Designing an antibody Fv against a Rhizobium DUF7007 protein

The target is a DUF7007 domain-containing protein from Rhizobium, possibly just one domain of it.

Target sequence: MAVIYADGIVFHMTSGHGGLHLSADRNTKVHPLLRKDTPWYEEDCEWTIVAVTFPDLFTAYERSMAEKTVRNIWPYAWEMIHGCVLAEGESWAKDRRAFD

Starting binder: VH: QVQLQQSGAELVKPGASVKLSCKASGYFFFFASIHWVKQRPGQGLEWIGEIWHKVGVANYNQIFEGKATLTVDKSSTTAYLQLSSLTSEDSAVYYCARLSKSNPEQNYWGQGTSVTVSS VL: DIVMTQSPSSLTVTAGEKVTMTCKSSQSLLDSDTNKNDLTWYQQIPGQPPKLLIYWASTRASGVPDRFTGSGSGTDFTLTISSVQAEDLAVYYCQNFHGDTTTFGVGTKLELK

The site spans strand residues such as Y5, F11, M13, H17 and L20, loop residues S15, G16, E43, D44 and F58, and helix residues including W47, Y61 and E62. Target residues carry no prefix. Binder residues take H: for the heavy chain or L: for the light, numbered sequentially along each chain.

All structures and outcomes here are computed predictions, not measurements. Each step starts from the best design so far and is compared with it, and substitutions carry forward only where stated.

Step 1. Q: Do H:W52Y and L:T102L weaken binding? A: Yes, predicted binding is far weaker. In CDR-H2, the smaller tyrosine still touches F11 and M13 but loses M1 and T14. In CDR-L3, leucine lacks the hydroxyl that bonded to S15, and other hydrogen bonds to S15 and G16 also disappear. Either substitution could be responsible.

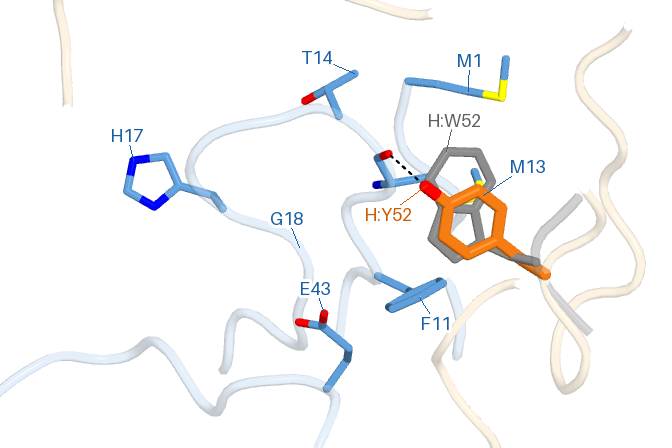
H:W52Y near M1, F11, M13 and T14, with the old side chain gray, the new one orange and target residues blue. These views use one predicted model apiece and draw its polar contacts as dashes; the text counts only contacts that most of the models share.

Step 2. Q: Would you expect H:F31M with H:R98Y to destabilise the complex? A: Yes, the modelled complex is greatly destabilised. The CDR-H1 phenylalanine sits in a largely aromatic patch, where methionine keeps F11, L20, E43 and W47 but loses Y5 and F58. In CDR-H3, neutral tyrosine cannot replace arginine's salt bridge to E43. Both losses may matter.

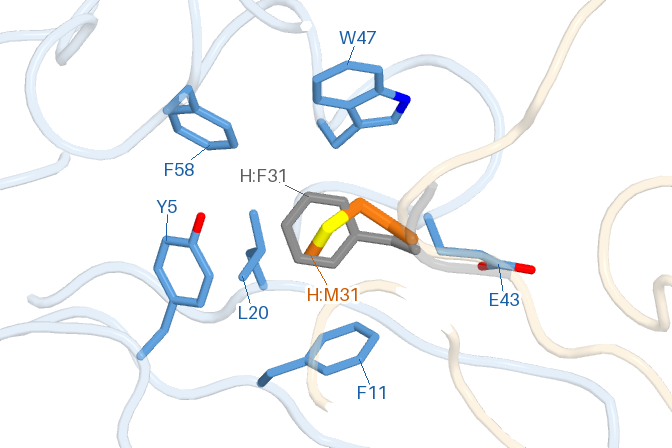
H:F31M among Y5, F11, L20, E43, W47 and F58.

Step 3. Q: How does H:F28L compare with the best design so far in affinity? A: Its predicted affinity is a close match, and it is not kept. This CDR-H1 phenylalanine has no lasting target contact, and leucine only grazes D44, so there is probably little to gain or lose.

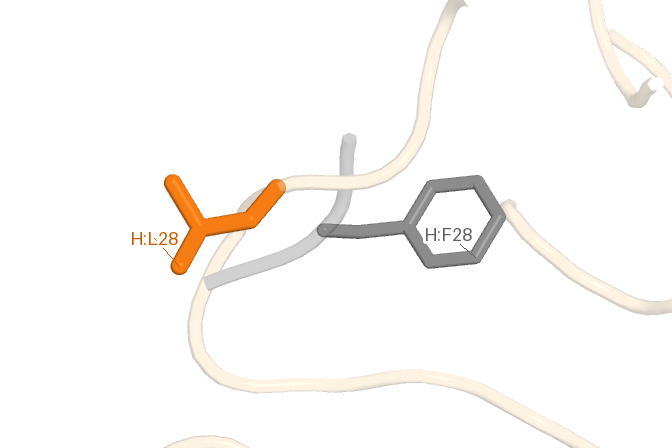
H:F28L, with no target residue near enough to draw.

Step 4. Q: If L:G99Q and L:T102Y go in, is the complex more or less stable? A: Less stable, by prediction. Both CDR-L3 positions lose their hydrogen bonds to S15, while H:E50 and H:K101 lose theirs to G16. Larger side chains may prevent a close approach to this target loop.

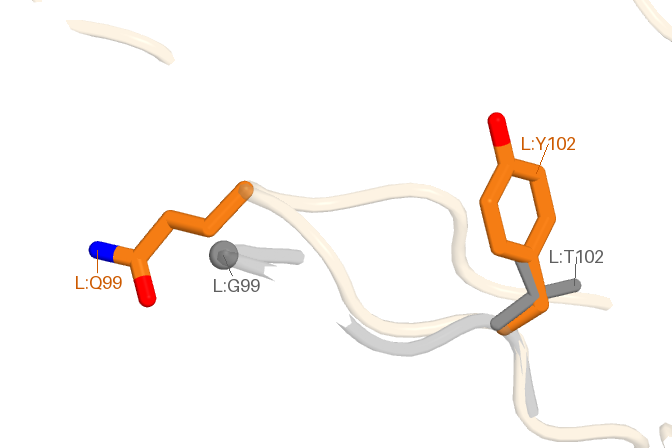
L:G99Q and L:T102Y, with the old binder overlaid on the new pose and no target residue near enough to draw.

Step 5. Q: What happens to binding on introducing H:F29P? A: Predicted binding increases, and the substitution is kept. Phenylalanine makes no consistent contact here, whereas proline rests against D44. Nearby H:Y27 gains a hydrogen bond to W47, and H:W52 trades M1 and T14 for H17 and G18. Proline's restricted backbone may hold CDR-H1 in a useful shape.

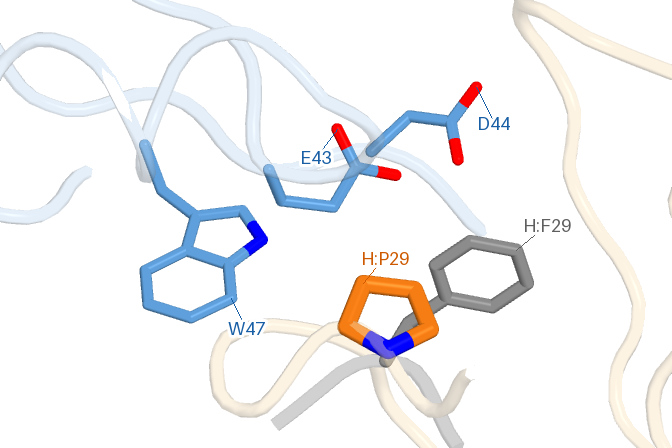
H:F29P beside E43, D44 and W47.

Step 6. Q: What is the binding consequence of H:F28W with H:W52L? A: Greatly reduced binding is predicted. The variant cannot be placed reliably, so its contacts are unknown. Beforehand, H:F28 only brushes M65, while H:W52 spans F11, M13, H17, G18 and E43. Losing that broad ring is a plausible cause, though it is not isolated.

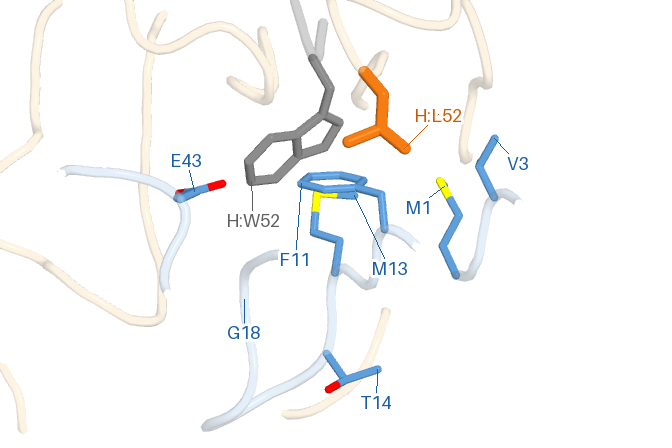
H:W52L near F11, M13, G18 and E43.

Step 7. Q: Do H:S100G and H:S102D make the antibody a weaker binder? A: Yes, a much weaker one in the prediction. In CDR-H3, aspartate adds a hydrogen bond to H17 but brings negative charge close to E42. Glycine loses a faint contact with E43, and H:Y27 loses its bond to W47. Repulsion, a looser loop or both may outweigh the new bond.

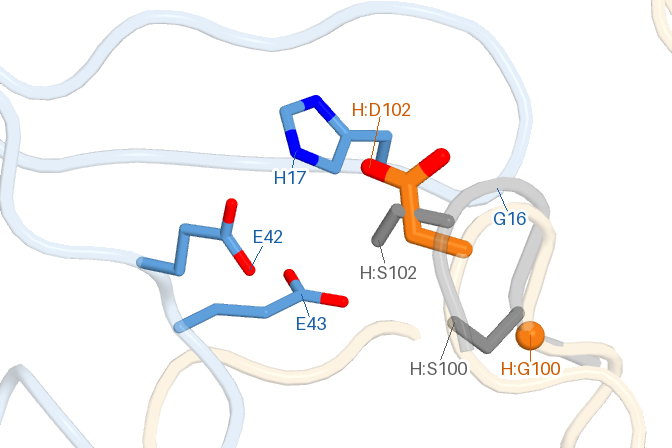
H:S102D and H:S100G with G16, H17, E42 and E43.

Step 8. Q: Would H:F28P be expected to destabilise the complex? A: Yes, computed stability falls. The new proline touches Y61, but H:P29 leaves D44 and H:Y27 leaves T69. Since leucine is tolerated here in step 3, the likely problem is a second consecutive proline constraining CDR-H1.

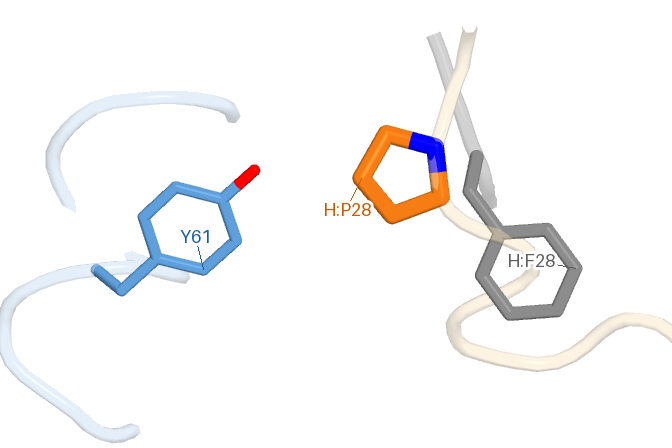
H:F28P next to Y61.

Step 9. Q: How does the affinity of H:R98I with L:D100E compare with that of the best design so far? A: It is predicted to fall far short. Isoleucine removes the E43 salt bridge, and H:Y27 loses hydrogen bonds to D44 and W47. The CDR-L3 glutamate skims the same residues as aspartate. Together with step 2, this suggests that the arginine matters, although neither step changes it alone.

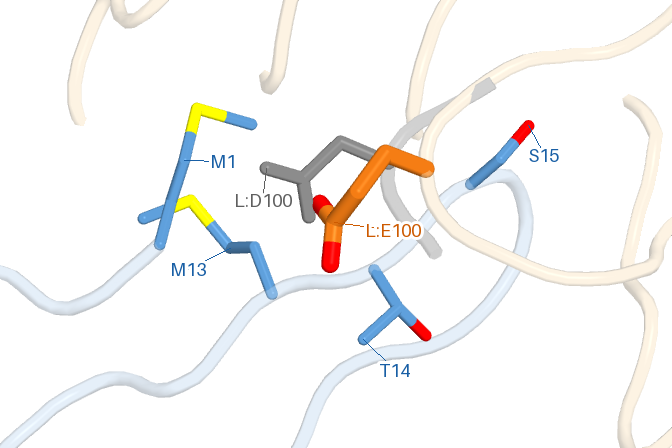
L:D100E near M1, M13, T14 and S15.

Step 10. Q: With H:W52Y and H:Q106F, would the complex be more or less stable? A: The modelled complex is less stable. Tyrosine bonds to the backbones of T14 and H17, but its packing shrinks to F11 and M13. In CDR-H3, phenylalanine lies against D44 and C45 but cannot keep glutamine's hydrogen bond to D44. The new contacts apparently do not repay the losses.

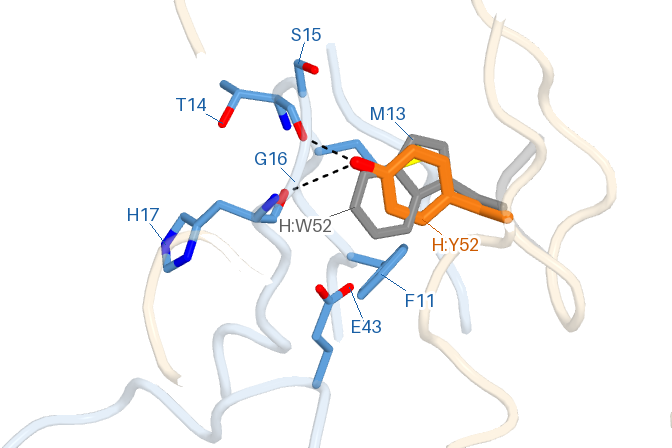
H:W52Y with F11, M13, T14 and H17.

Step 11. Q: Suppose H:E50S is introduced: what happens to binding? A: Predicted binding decreases. The CDR-H2 glutamate hydrogen-bonds to the G16 backbone, and serine is probably too short to reach it. H:N59 also loses M1, and H:K101 loses H17.

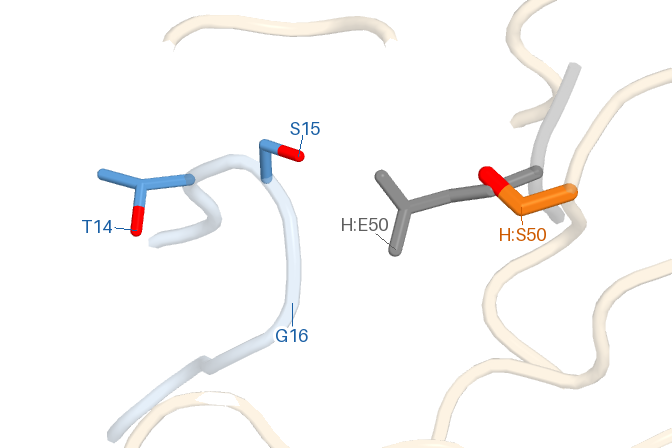
H:E50S beside T14, S15 and G16.

Step 12. Q: In short, what do H:F30V and H:F31T do to binding? A: Predicted binding is enhanced, and both carry forward. Valine retains W47 and E62, exchanging Y61 and M65 for F58. Threonine retains F11 and E43 and adds G18 and G19, but gives up much of the hydrophobic patch. H:Y27 and H:P29 now both press against W47. Two smaller side chains may let CDR-H1 settle better as a whole. Step 2 therefore cannot mean that H:31 must be aromatic.

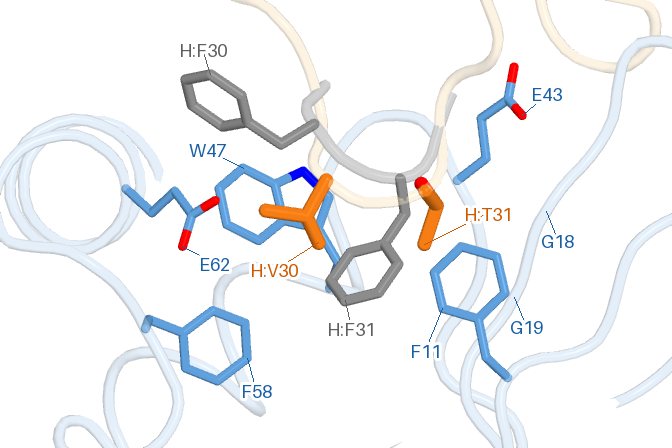
H:F30V and H:F31T among F11, G18, E43, W47, F58 and E62.

Step 13. Q: Does H:P29R weaken binding? A: Yes, computed binding is much weaker. Arginine gains a salt bridge to D44 and a hydrogen bond to its backbone, but both this position and H:Y27 stop packing against W47. Proline outdoes both phenylalanine and arginine here, suggesting that loop shape counts for more than an added charge pair.

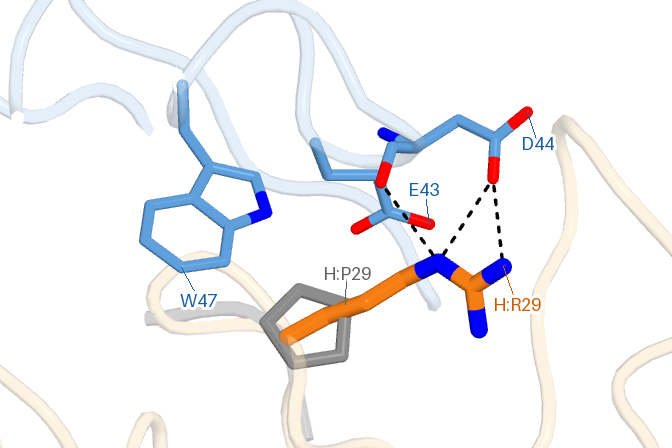
H:P29R with E43, D44 and W47.

Step 14. Q: Would you expect H:V55W with H:S100T to destabilise the complex? A: Yes, a large destabilisation is predicted. In CDR-H2, tryptophan touches the same V3, Y5 and F11 as valine, adding bulk without new partners. Threonine loses serine's hydrogen bond to E43, while H:G26 loses its bond to Y61 and H:Y27 its packing against W47. Crowding may shift the binder.

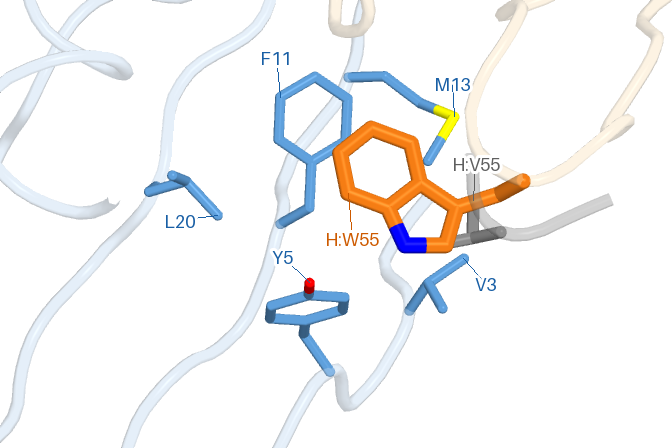
H:V55W near V3, Y5, F11, M13 and L20.

Step 15. Q: How does H:S100T with L:T101I compare in affinity with the best design so far? A: The two are predicted to be about equal, and neither substitution is kept. H:T100 bonds to the G16 backbone instead of E43. L:I101 loses the backbone hydrogen bond to S15, while H:R98 gains a salt bridge to D44, perhaps compensating. Tolerance of H:S100T here points tentatively to H:V55W as the problem in step 14.

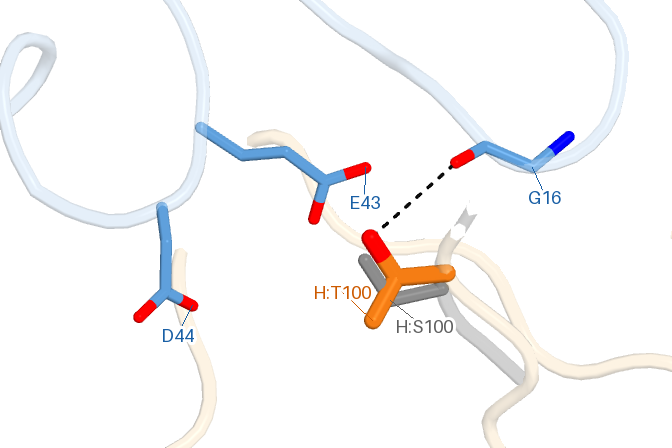
H:S100T beside G16, E43 and D44.

Step 16. Q: If H:W52I and L:D100Y go in, does stability rise or fall? A: Predicted stability falls sharply. No trustworthy pose emerges, so new contacts cannot explain the result. The tryptophan being replaced covers M1, F11, M13 and T14 and bonds to the H17 backbone, whereas the aspartate is peripheral. Isoleucine offers neither a flat ring nor a side-chain hydrogen-bond donor, though the added tyrosine could also interfere.

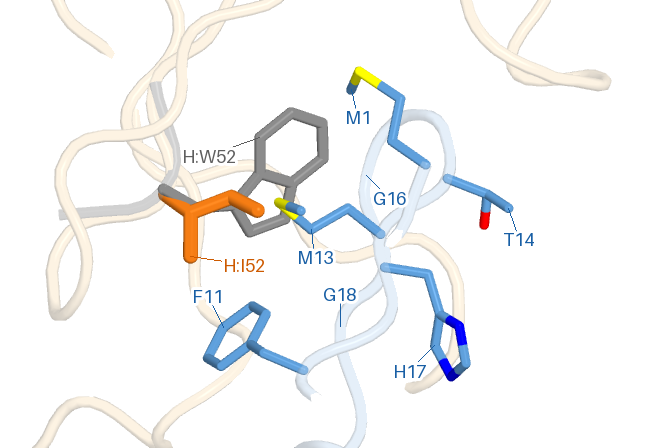
H:W52I overlaid on the earlier design's pose, near M1, F11, M13, T14 and H17.

Step 17. Q: What happens to binding with H:K54R and L:F97Y? A: Predicted binding decreases greatly. The CDR-H2 arginine preserves the E62 salt bridge and adds hydrogen bonds to Y5 and the L57 backbone. However, the CDR-L3 tyrosine loses phenylalanine's contacts with S15 and G16, and the bonds from L:T101 to S15 and H:W52 to H17 vanish. The extra hydroxyl may fit poorly, but arginine's effect cannot be separated out.

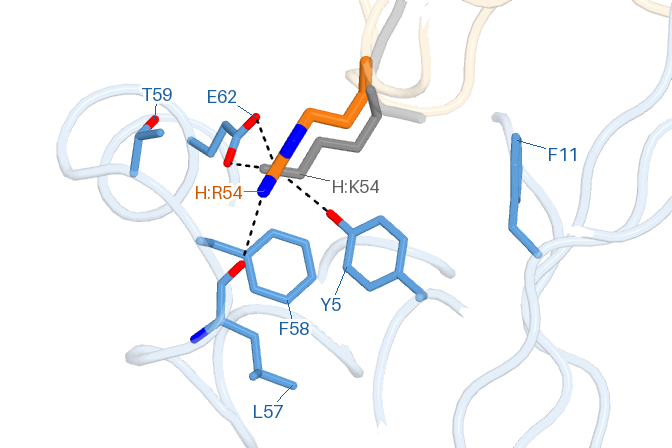
H:K54R with Y5, L57 and E62.

Step 18. Q: How would you sum up the effect of H:K54L with H:S102Y? A: Enhanced binding is predicted, and both are kept. Leucine gives up the E62 salt bridge but retains Y5 and adds F11, L20 and F58, hydrophobic partners that suit it. In CDR-H3, tyrosine lies against H17, which serine only brushes. H:T31 also reaches L20 and W47. Better packing at either substituted position could explain the gain.

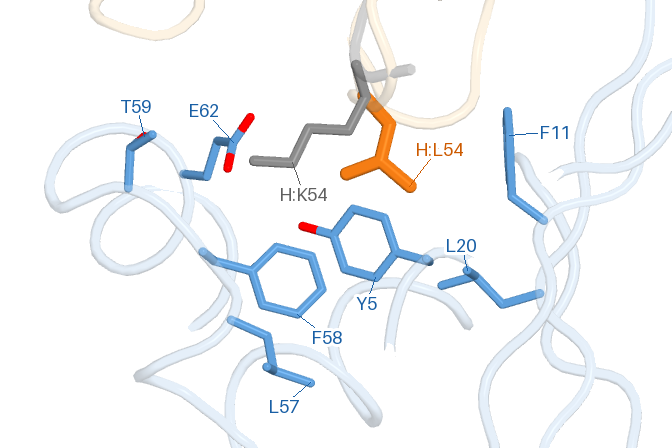
H:K54L among Y5, F11, L20, F58 and E62.

The best design overall comes from step 18 and carries H:F29P, H:F30V, H:F31T, H:K54L and H:S102Y. It is predicted to bind far better than the start, with a confidently modelled interface.

Final binder: VH: QVQLQQSGAELVKPGASVKLSCKASGYFPVTASIHWVKQRPGQGLEWIGEIWHLVGVANYNQIFEGKATLTVDKSSTTAYLQLSSLTSEDSAVYYCARLSKYNPEQNYWGQGTSVTVSS VL: DIVMTQSPSSLTVTAGEKVTMTCKSSQSLLDSDTNKNDLTWYQQIPGQPPKLLIYWASTRASGVPDRFTGSGSGTDFTLTISSVQAEDLAVYYCQNFHGDTTTFGVGTKLELK

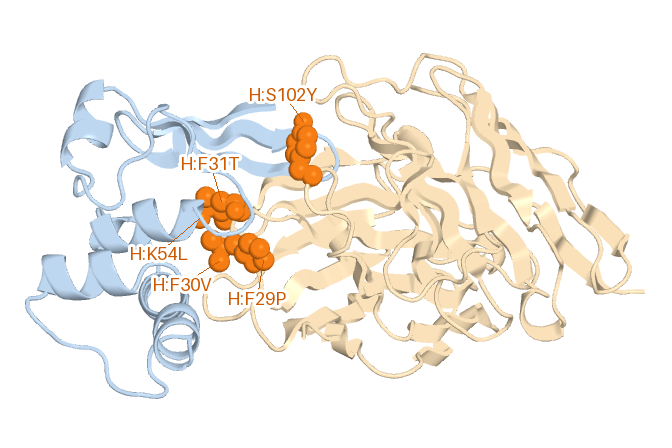
The whole final complex, with the target pale blue, the binder pale orange and side chains that differ from the start as orange spheres.

What does this target want from a binder? Around D44 and W47, the predictions favor a compact CDR-H1, with proline at H:29 and the small, branched pair H:V30 and H:T31, alongside hydrogen bonds from H:Y27. They also favor leucine at H:54 against the hydrophobic patch together with tyrosine at H:102 against H17. Each pair is supported only as a pair.

The predictions further favor keeping the broad ring of H:W52 over F11 and M13, a modest hydrophobic side chain at H:55, and the positive charge of H:R98 beside E43. The S15–G16 loop is held by the long, acidic H:E50, the backbones of H:K101 and L:G99, the ring of L:F97 and the hydroxyl of L:T102. Of these retained residues, only H:E50 is tested alone.

Variants tend to fare worse in prediction when they shrink H:50 or H:52, remove the H:98 charge, add bulk at H:55, L:97, L:99 or L:102, place an acid near E42, or put proline at H:28. An extra salt bridge or hydrogen bond is no guarantee of better predicted binding when neighbouring contacts are lost.